A tyrosine in a surface loop, flanked by basic side chains, is the landmark of this site on tRNA (pseudouridine(54)-N(1))-methyltransferase from Methanococcoides burtonii. The starting design, an 84-residue minibinder, touches it with two helices. Every structure and binding effect described here comes from computation, not measurement.

Target sequence: MRNFVIIAHKALTTGDFSLNDLPGSAGRMDILCRCINSCLFLSHDLRRDVQVHLLLLGEPEPGKIIRFDSEHVRYLNPDERSAGSLIKKALQKTAGEYEVRSTPGVFIRSGNLGTLLNEFKDAGRRLIYLHEDGEDIRELSDLTNNAVFILGDHMGVTEEEEQLIKEHEAKTISLGPIPLHADHCIILINNEIDRNLSGKSQ

Starting binder: SRRKAEREAREEEVIEQQARDFQAMLALAEVIVERTMRALGSTDEALSQRLRDQLIMGVLDEAAVEDNAREAAVAEEVAEERRQ

Here is the predicted structure of the unmutated complex.
């Protein structure tokens, strides 16, 4: 099960935004929608072995976690408006620390980065933080579906977030010499995992 | 088991029909927006987008109702099998 964590510092924590203006009305929700698409969509199919964890830190209530379970997700088309509609619907739910199901395969709760990092560590998942200073992903001989990839948004991660990630002993990796948008990073990660799993079947 | 496999095959068929129904409802929502704006004689893009957003949320609400009903029917079938 591949896990992606996307830290979104400006993404609204209310569903009160326009699907036609995700960048402006929703605090760059367009970034999250593109990341969902990069995580989940193939040419003619949807990946069924991916979990996407959106950490929304915008107003009015910073600290919402929306989880897309690709095995069960329904009503998702490959456009930004579609992913945005599922996020908007989820944000209309009232949720505390325990997950509430919105649409199939989409869950919401309150929480923060520490919530996710602690849960993954307790589950024995390997934490991987993407940063330009990291070891090149192609040099990892043991990249598997047990990894959790932590990505920031267009603002990166804060110093506090980076410290917390390091405290959870995440391995720092780089995808290459040129900075890329988060959704493009996800494509490269998925490609490296797909190539590694294909090589294992030989 | 054979019962589980047969139930899953039937459920997949219902899920596929519900997916087709969802896409049809989205297409209908677009037609409704277009016809409503024409009937009002309006080219107000903000109004058009608010109407579209509301219709999409309603389509998702209806899809959730159908999913809940399907899940409840499967759960009752499983419970009945266990009582026998």
């Amino acid at each position: 099960m591949r896990n992606f964590v996307i830290i979104a510092h400006k993404a609204l924590t209310t569903g009160d935004f326009s699907l036609n203006d995700l960048p402006g009305s929703a605090g760059r929700m367009d970034i999250l929608c593109r990341c969902i698409n990069s995580c989940l969509f193939l040419s003619h199919d949807l990946r069924r072995d991916v979990q996407v964890h959106l950490l929304l830190l915008g107003e009015p209530e910073p600290g919402k976690i929306i989880r897309f379970d690709s095995e069960h997700v329904r009503y998702l088309n490959p456009d930004e408006r579609s992913a945005g509609s599922l996020i908007k619907k989820a944000l209309q739910k009232t949720a505390g620390e325990y997950e509430v199901r919105s649409t199939p395969g989409v869950f919401i709760r309150s929480g923060n980065l520490g919530t996710l990092l602690n849960e993954f560590k307790d589950a024995g998942r390997r934490l991987i933080y993407l940063h330009e200073d990291g070891e090149d992903i192609r040099e990892l001989s043991d990249l598997t579906n047990n990894a959790v990839f932590i990505l920031g948004d267009h603002m990166g991660v804060t110093e506090e977030e980076e410290q917390l990630i390091k405290e959870h002993e995440a391995k720092t990796i780089s995808l290459g010499p040129i900075p890329l948008h988060a959704d493009h990073c996800i494509i490269l990660i998925n490609n490296e995992i797909d190539r590694n799993l294909s090589g294992k079947s030989q | 088991s054979r019962r589980k496999a047969e139930r899953e095959a039937r459920e997949e068929e219902v899920i596929e029909q519900q997916a087709r129904d969802f896409q049809a409802m989205l297409a209908l929502a677009e037609v409704i927006v277009e016809r409503t704006m024409r009937a009002l004689g309006s080219t107000d893009e903000a109004l058009s987008q608010r109407l579209r957003d509301q219709l999409i949320m309603g389509v998702l609400d209806e899809a959730a109702v159908e999913d809940n009903a399907r899940e409840a029917a499967v759960a009752e079938e499983v419970a009945e099998e266990r009582r026998q």

Each step makes one replacement in the incumbent, meaning the best binder so far.

## Step 1: D53->Y

With D53->Y in helix 2, predicted affinity falls sharply. The aspartate rests against target L19, hydrogen-bonds to its backbone and forms a salt bridge with target R81. The tyrosine variant has no reliable bound pose, probably because a bulky neutral ring cannot stand in for a compact carboxylate.

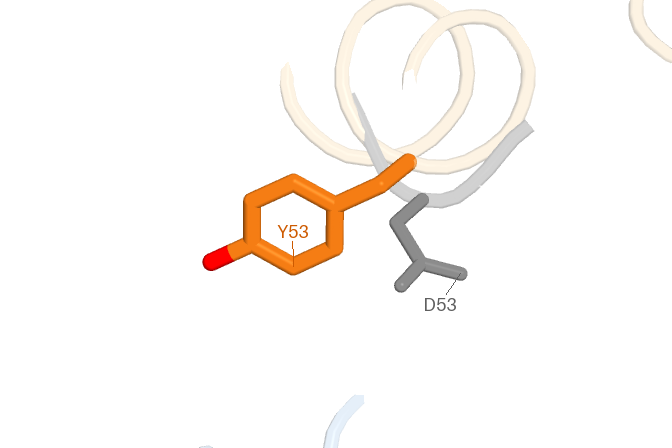
D53->Y, with the old binder overlaid on the new pose, the old side chain gray and the new one orange; target residues, otherwise blue, are too distant to be drawn. Each close-up shows one of several predicted models, with close polar atoms joined by dashes; the description keeps to bonds found in a majority of the models.

## Step 2: Q18->W

Q18->W in helix 1 also brings a large fall in predicted affinity. Glutamine hydrogen-bonds to target R74, whereas with tryptophan the complex cannot be placed with confidence. An indole is much larger and lacks the amide oxygen that accepts a bond from arginine, so either difference could matter.

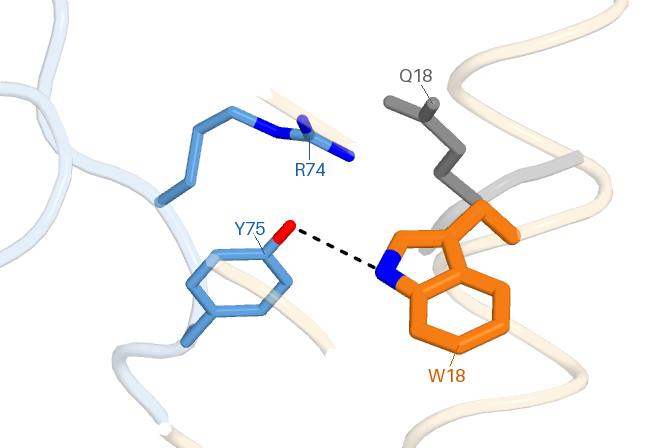
Q18->W beside target R74 and Y75.

## Step 3: E71->Y

Predicted affinity falls steeply with E71->Y in helix 2. The binder's glutamate pairs with target R101, and the variant's binding mode is uncertain. That suggests the negative charge helps hold this end of the helix in place.

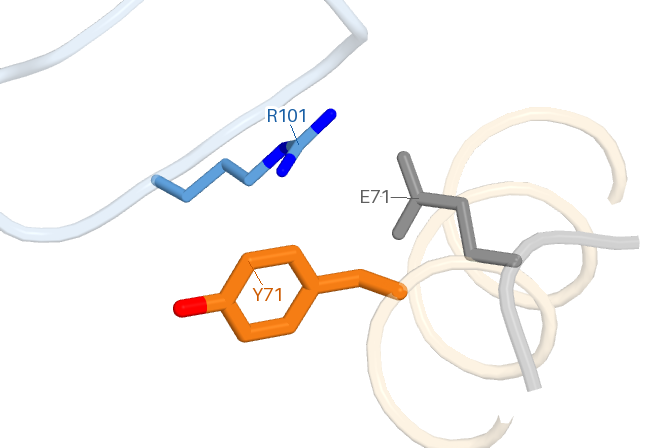
Binder E71->Y with target R101.

## Step 4: L60->Y

L60->Y in helix 2 leaves predicted affinity about level, so leucine stays. Both side chains lie against S85, L86 and K89 on a target helix. Polar contacts shuffle elsewhere, and the patch appears to accommodate a ring without rewarding it.

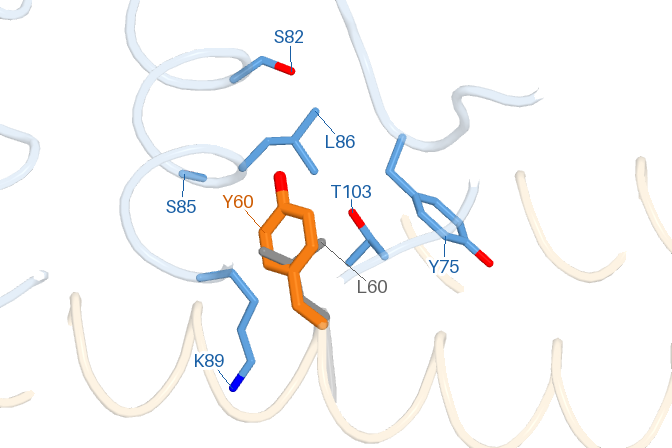
L60->Y among target Y75, S82, S85, L86, K89 and T103.

## Step 5: E30->D

Predicted affinity rises with E30->D in helix 1, and this variant becomes the incumbent. Glutamate has no consistent partner, while aspartate forms a salt bridge with target R81. The shorter side chain plausibly presents the same charge in a better position.

The effect may extend along the helix. Binder E11 gains a salt bridge with target R74 and binder Q18 meets target Y75, although some contacts go, including the hydrogen bond from binder Q23 to target N77.

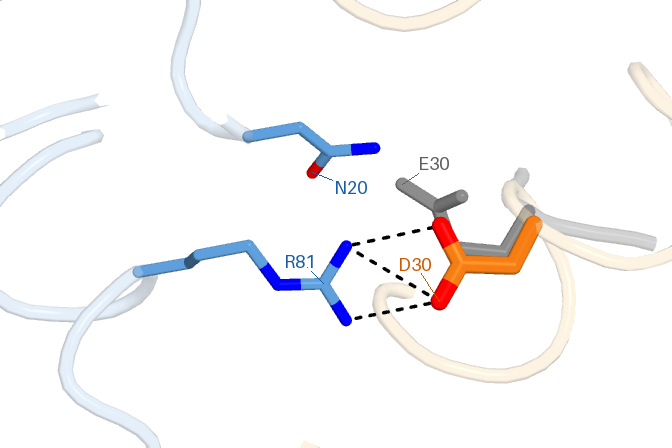
E30->D near target N20 and R81, with the old binder overlaid on the new pose.

## Step 6: M57->A

M57->A, made in helix 2 of the D30 incumbent, causes predicted affinity to fall a long way. Methionine stretches across target S85, K88 and K89, and no dependable pose emerges with alanine. Lysines have long nonpolar stems, which a lone methyl group is probably too small to cover.

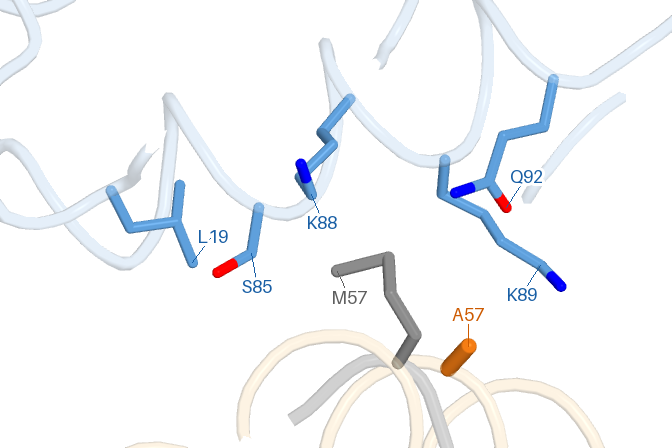
M57->A facing target L19, S85, K88, K89 and Q92.

## Step 7: E12->R

After E12->R in helix 1, predicted affinity rises, so R12 joins D30 in the incumbent. The glutamate sits near another acid, target D45, while the arginine finds no steady partner in this model. Relief of repulsion is therefore a likelier explanation than a new bond.

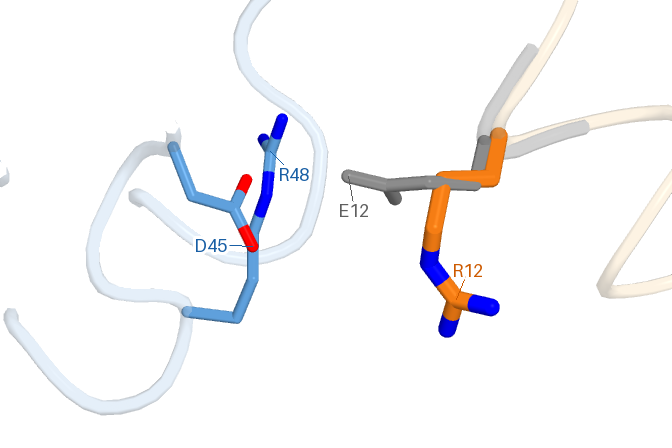
E12->R with target D45 and R48.

## Step 8: D53->Y

On the updated incumbent, D53->Y again makes predicted affinity fall heavily. The aspartate's salt bridge now goes to target K88, but its packing and backbone hydrogen bond at target L19 persist. Tyrosine once more gives no trustworthy pose. Seeing this in two backgrounds supports the need for a small acid beside that loop.

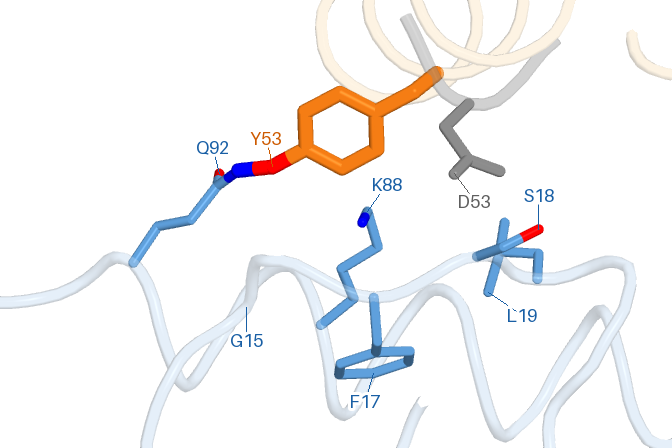
D53->Y near target G15, F17, S18, L19, K88 and Q92.

## Step 9: A19->Q

A large fall in predicted affinity follows A19->Q in helix 1. Alanine makes a backbone hydrogen bond to target N77; glutamine bonds to the backbone of target Y75 instead. Although some contacts appear elsewhere, binder E11 loses its salt bridge to target R74, and binder Q18 comes off target Y75. The longer side chain may be nudging the helix out of position.

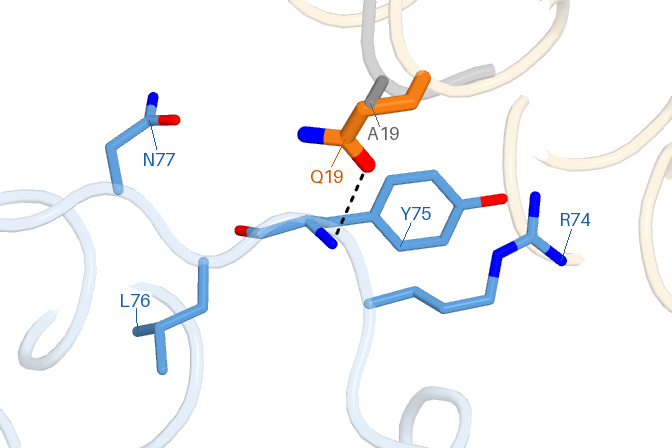
A19->Q along target R74, Y75, L76 and N77, with the old binder overlaid on the new pose.

## Step 10: R52->F

With R52->F in helix 2, predicted affinity rises, and F52 is carried forward with D30 and R12. The arginine touches target N20 but puts a positive charge next to target R81. Phenylalanine nestles against target L19, N20 and R81. It likely helps by removing repulsion and by offering a flat nonpolar face to the leucine and arginine.

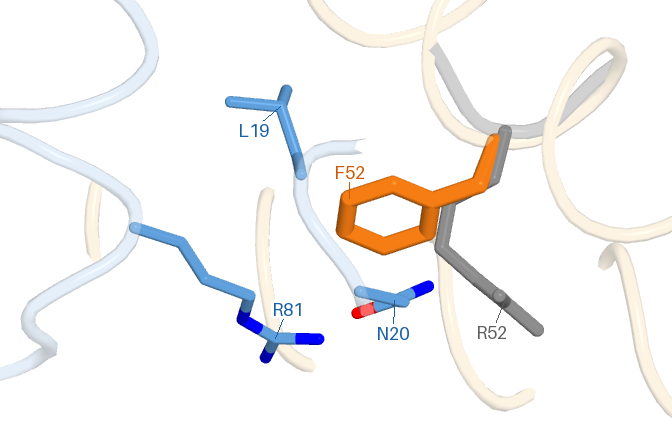
R52->F against target L19, N20 and R81.

## Step 11: M57->S

Predicted affinity falls with M57->S. Serine trades methionine's packing across target S85, K88 and K89 for hydrogen bonds to K89. Neither these nor new bonds to target Y75 and R101 make up the difference. Together with the alanine result, this points to a need for nonpolar reach.

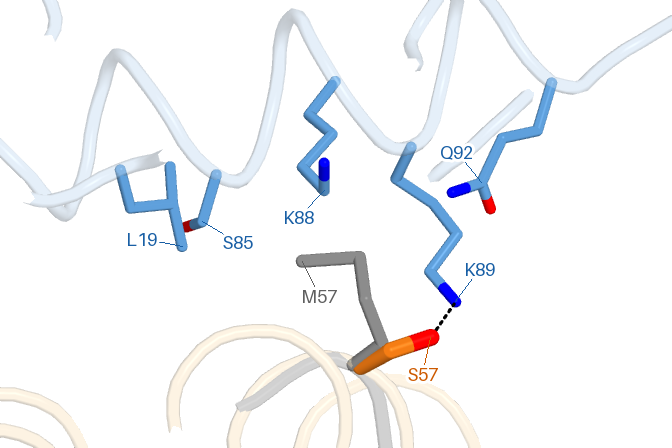
M57->S with target L19, S85, K88, K89 and Q92.

## Step 12: E11->W

E11->W in helix 1 lowers predicted affinity. Tryptophan leans on target R74 where glutamate forms a salt bridge, and binder Q18 also loses its hydrogen bond to that arginine. From this position, R74 seems better served by an opposite charge than by a ring.

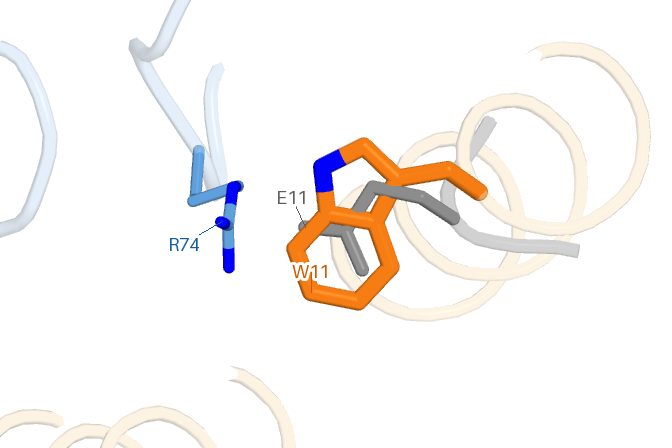
E11->W next to target R74.

## Step 13: Q23->A

Predicted affinity hardly moves with Q23->A in helix 1, and the incumbent keeps glutamine. Either residue touches target N77, so the amide appears to add little in this background.

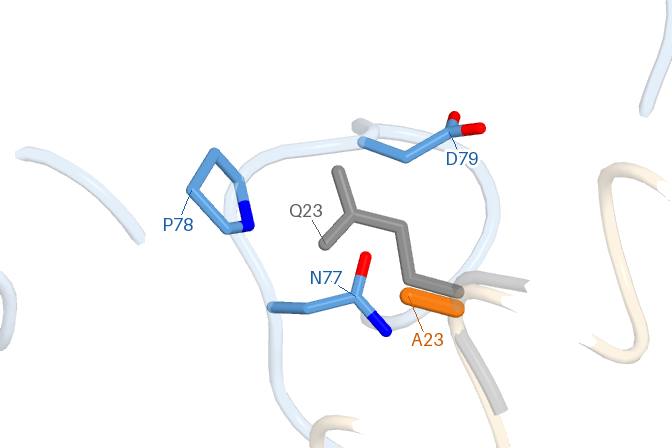
Q23->A beside target N77, P78 and D79.

## Step 14: Q49->N

Q49->N in helix 2 makes no real difference to predicted affinity and is not kept. Both amides rest on target S18, a contact that evidently survives the loss of one methylene group.

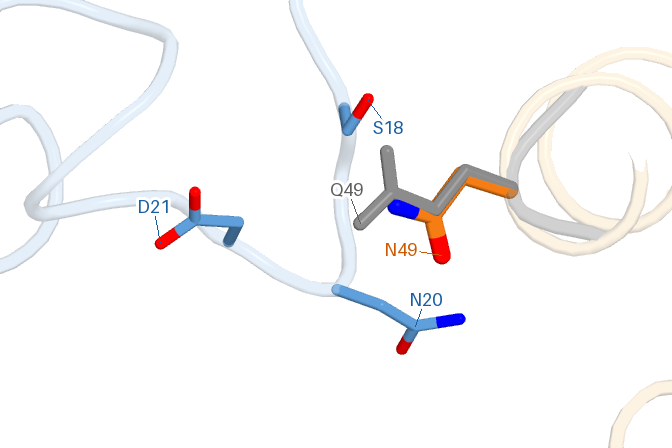
Q49->N near target S18, N20 and D21.

## Step 15: I15->W

With I15->W in helix 1, predicted affinity holds steady, so isoleucine remains. Isoleucine contacts target R74, and tryptophan extends that to target H72. However, binder E11 and Q18 lose their polar bonds to R74, which may cancel any benefit from the extra surface.

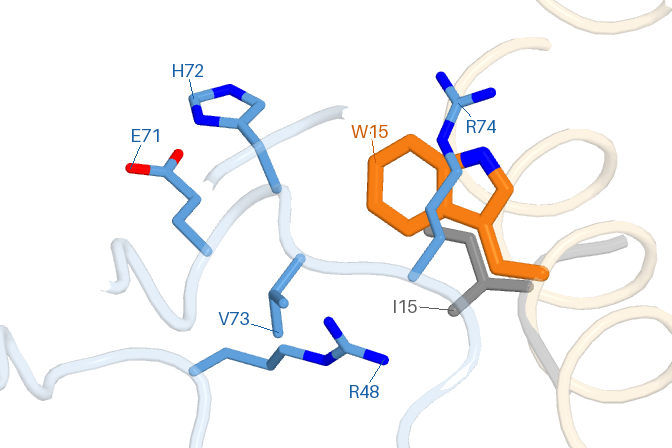
I15->W among target R48, E71, H72, V73 and R74.

## Step 16: F52->S

F52->S produces a fall in predicted affinity. Serine hydrogen-bonds to target R81 but gives up the ring's packing on target L19, N20 and R81. Binder L26 also loses touch with target D79, R81 and S82. Since serine is neutral too, phenylalanine's advantage probably involves filling space as well as avoiding positive charge.

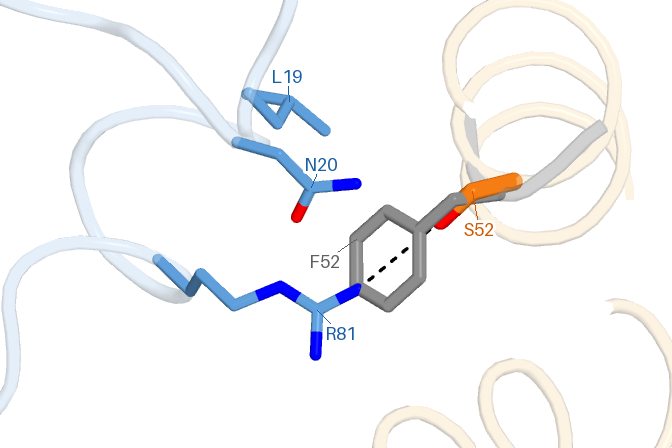
F52->S with target L19, N20 and R81.

## Step 17: F22->M

Predicted affinity is essentially unchanged by F22->M in helix 1, and the incumbent stands. Phenylalanine reaches target Y75, S82 and S85, while methionine retains only Y75. The tyrosine contact may be the part that counts.

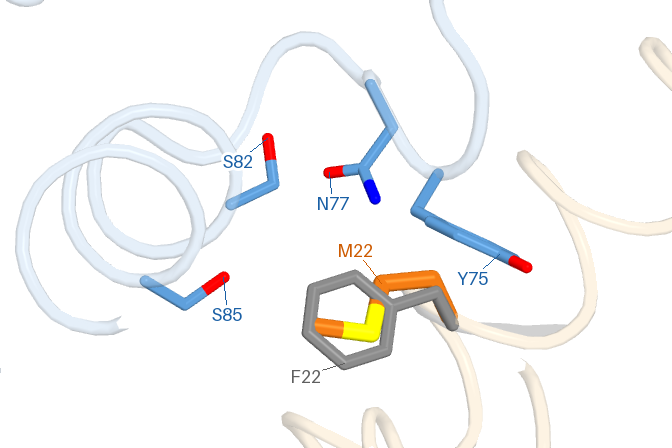
F22->M facing target Y75, N77, S82 and S85.

## What the target wants

The best design of the series carries E12->R + E30->D + R52->F. Its predicted affinity is far above that of the start, and its interface is modelled with confidence.

Final binder: SRRKAEREAREREVIEQQARDFQAMLALADVIVERTMRALGSTDEALSQRLFDQLIMGVLDEAAVEDNAREAAVAEEVAEERRQ

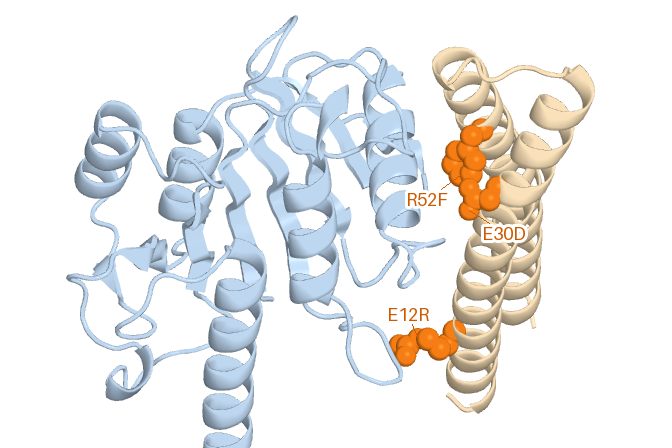
The whole final complex, with the target pale blue, the binder pale orange and the side chains from E12->R + E30->D + R52->F as orange spheres.

The predictions favor a binder that meets this basic surface with acids. Binder E11 and D67 pair with target R74, and binder D30, D53, D61 and E71 pair with target R81, K88, K89 and R101 respectively. The case for D61 and D67 rests on modelled contacts alone. Among these charges, the models prefer substantial nonpolar side chains: a ring at binder position 52 against target L19 and R81, and methionine at 57 across the lysines. Along the target loop from R74 to N77, they favor glutamine at binder position 18 and a small alanine at 19.

Binder positions 15, 22, 23, 49 and 60 each tolerate the one alternative tried, without predicted gain. The predictions argue against like charges near target D45 or R81, aromatic rings in place of the polar binder residues at 11, 18, 53 and 71, extra length at 19, and small side chains at 52 or 57, even ones that add a hydrogen bond.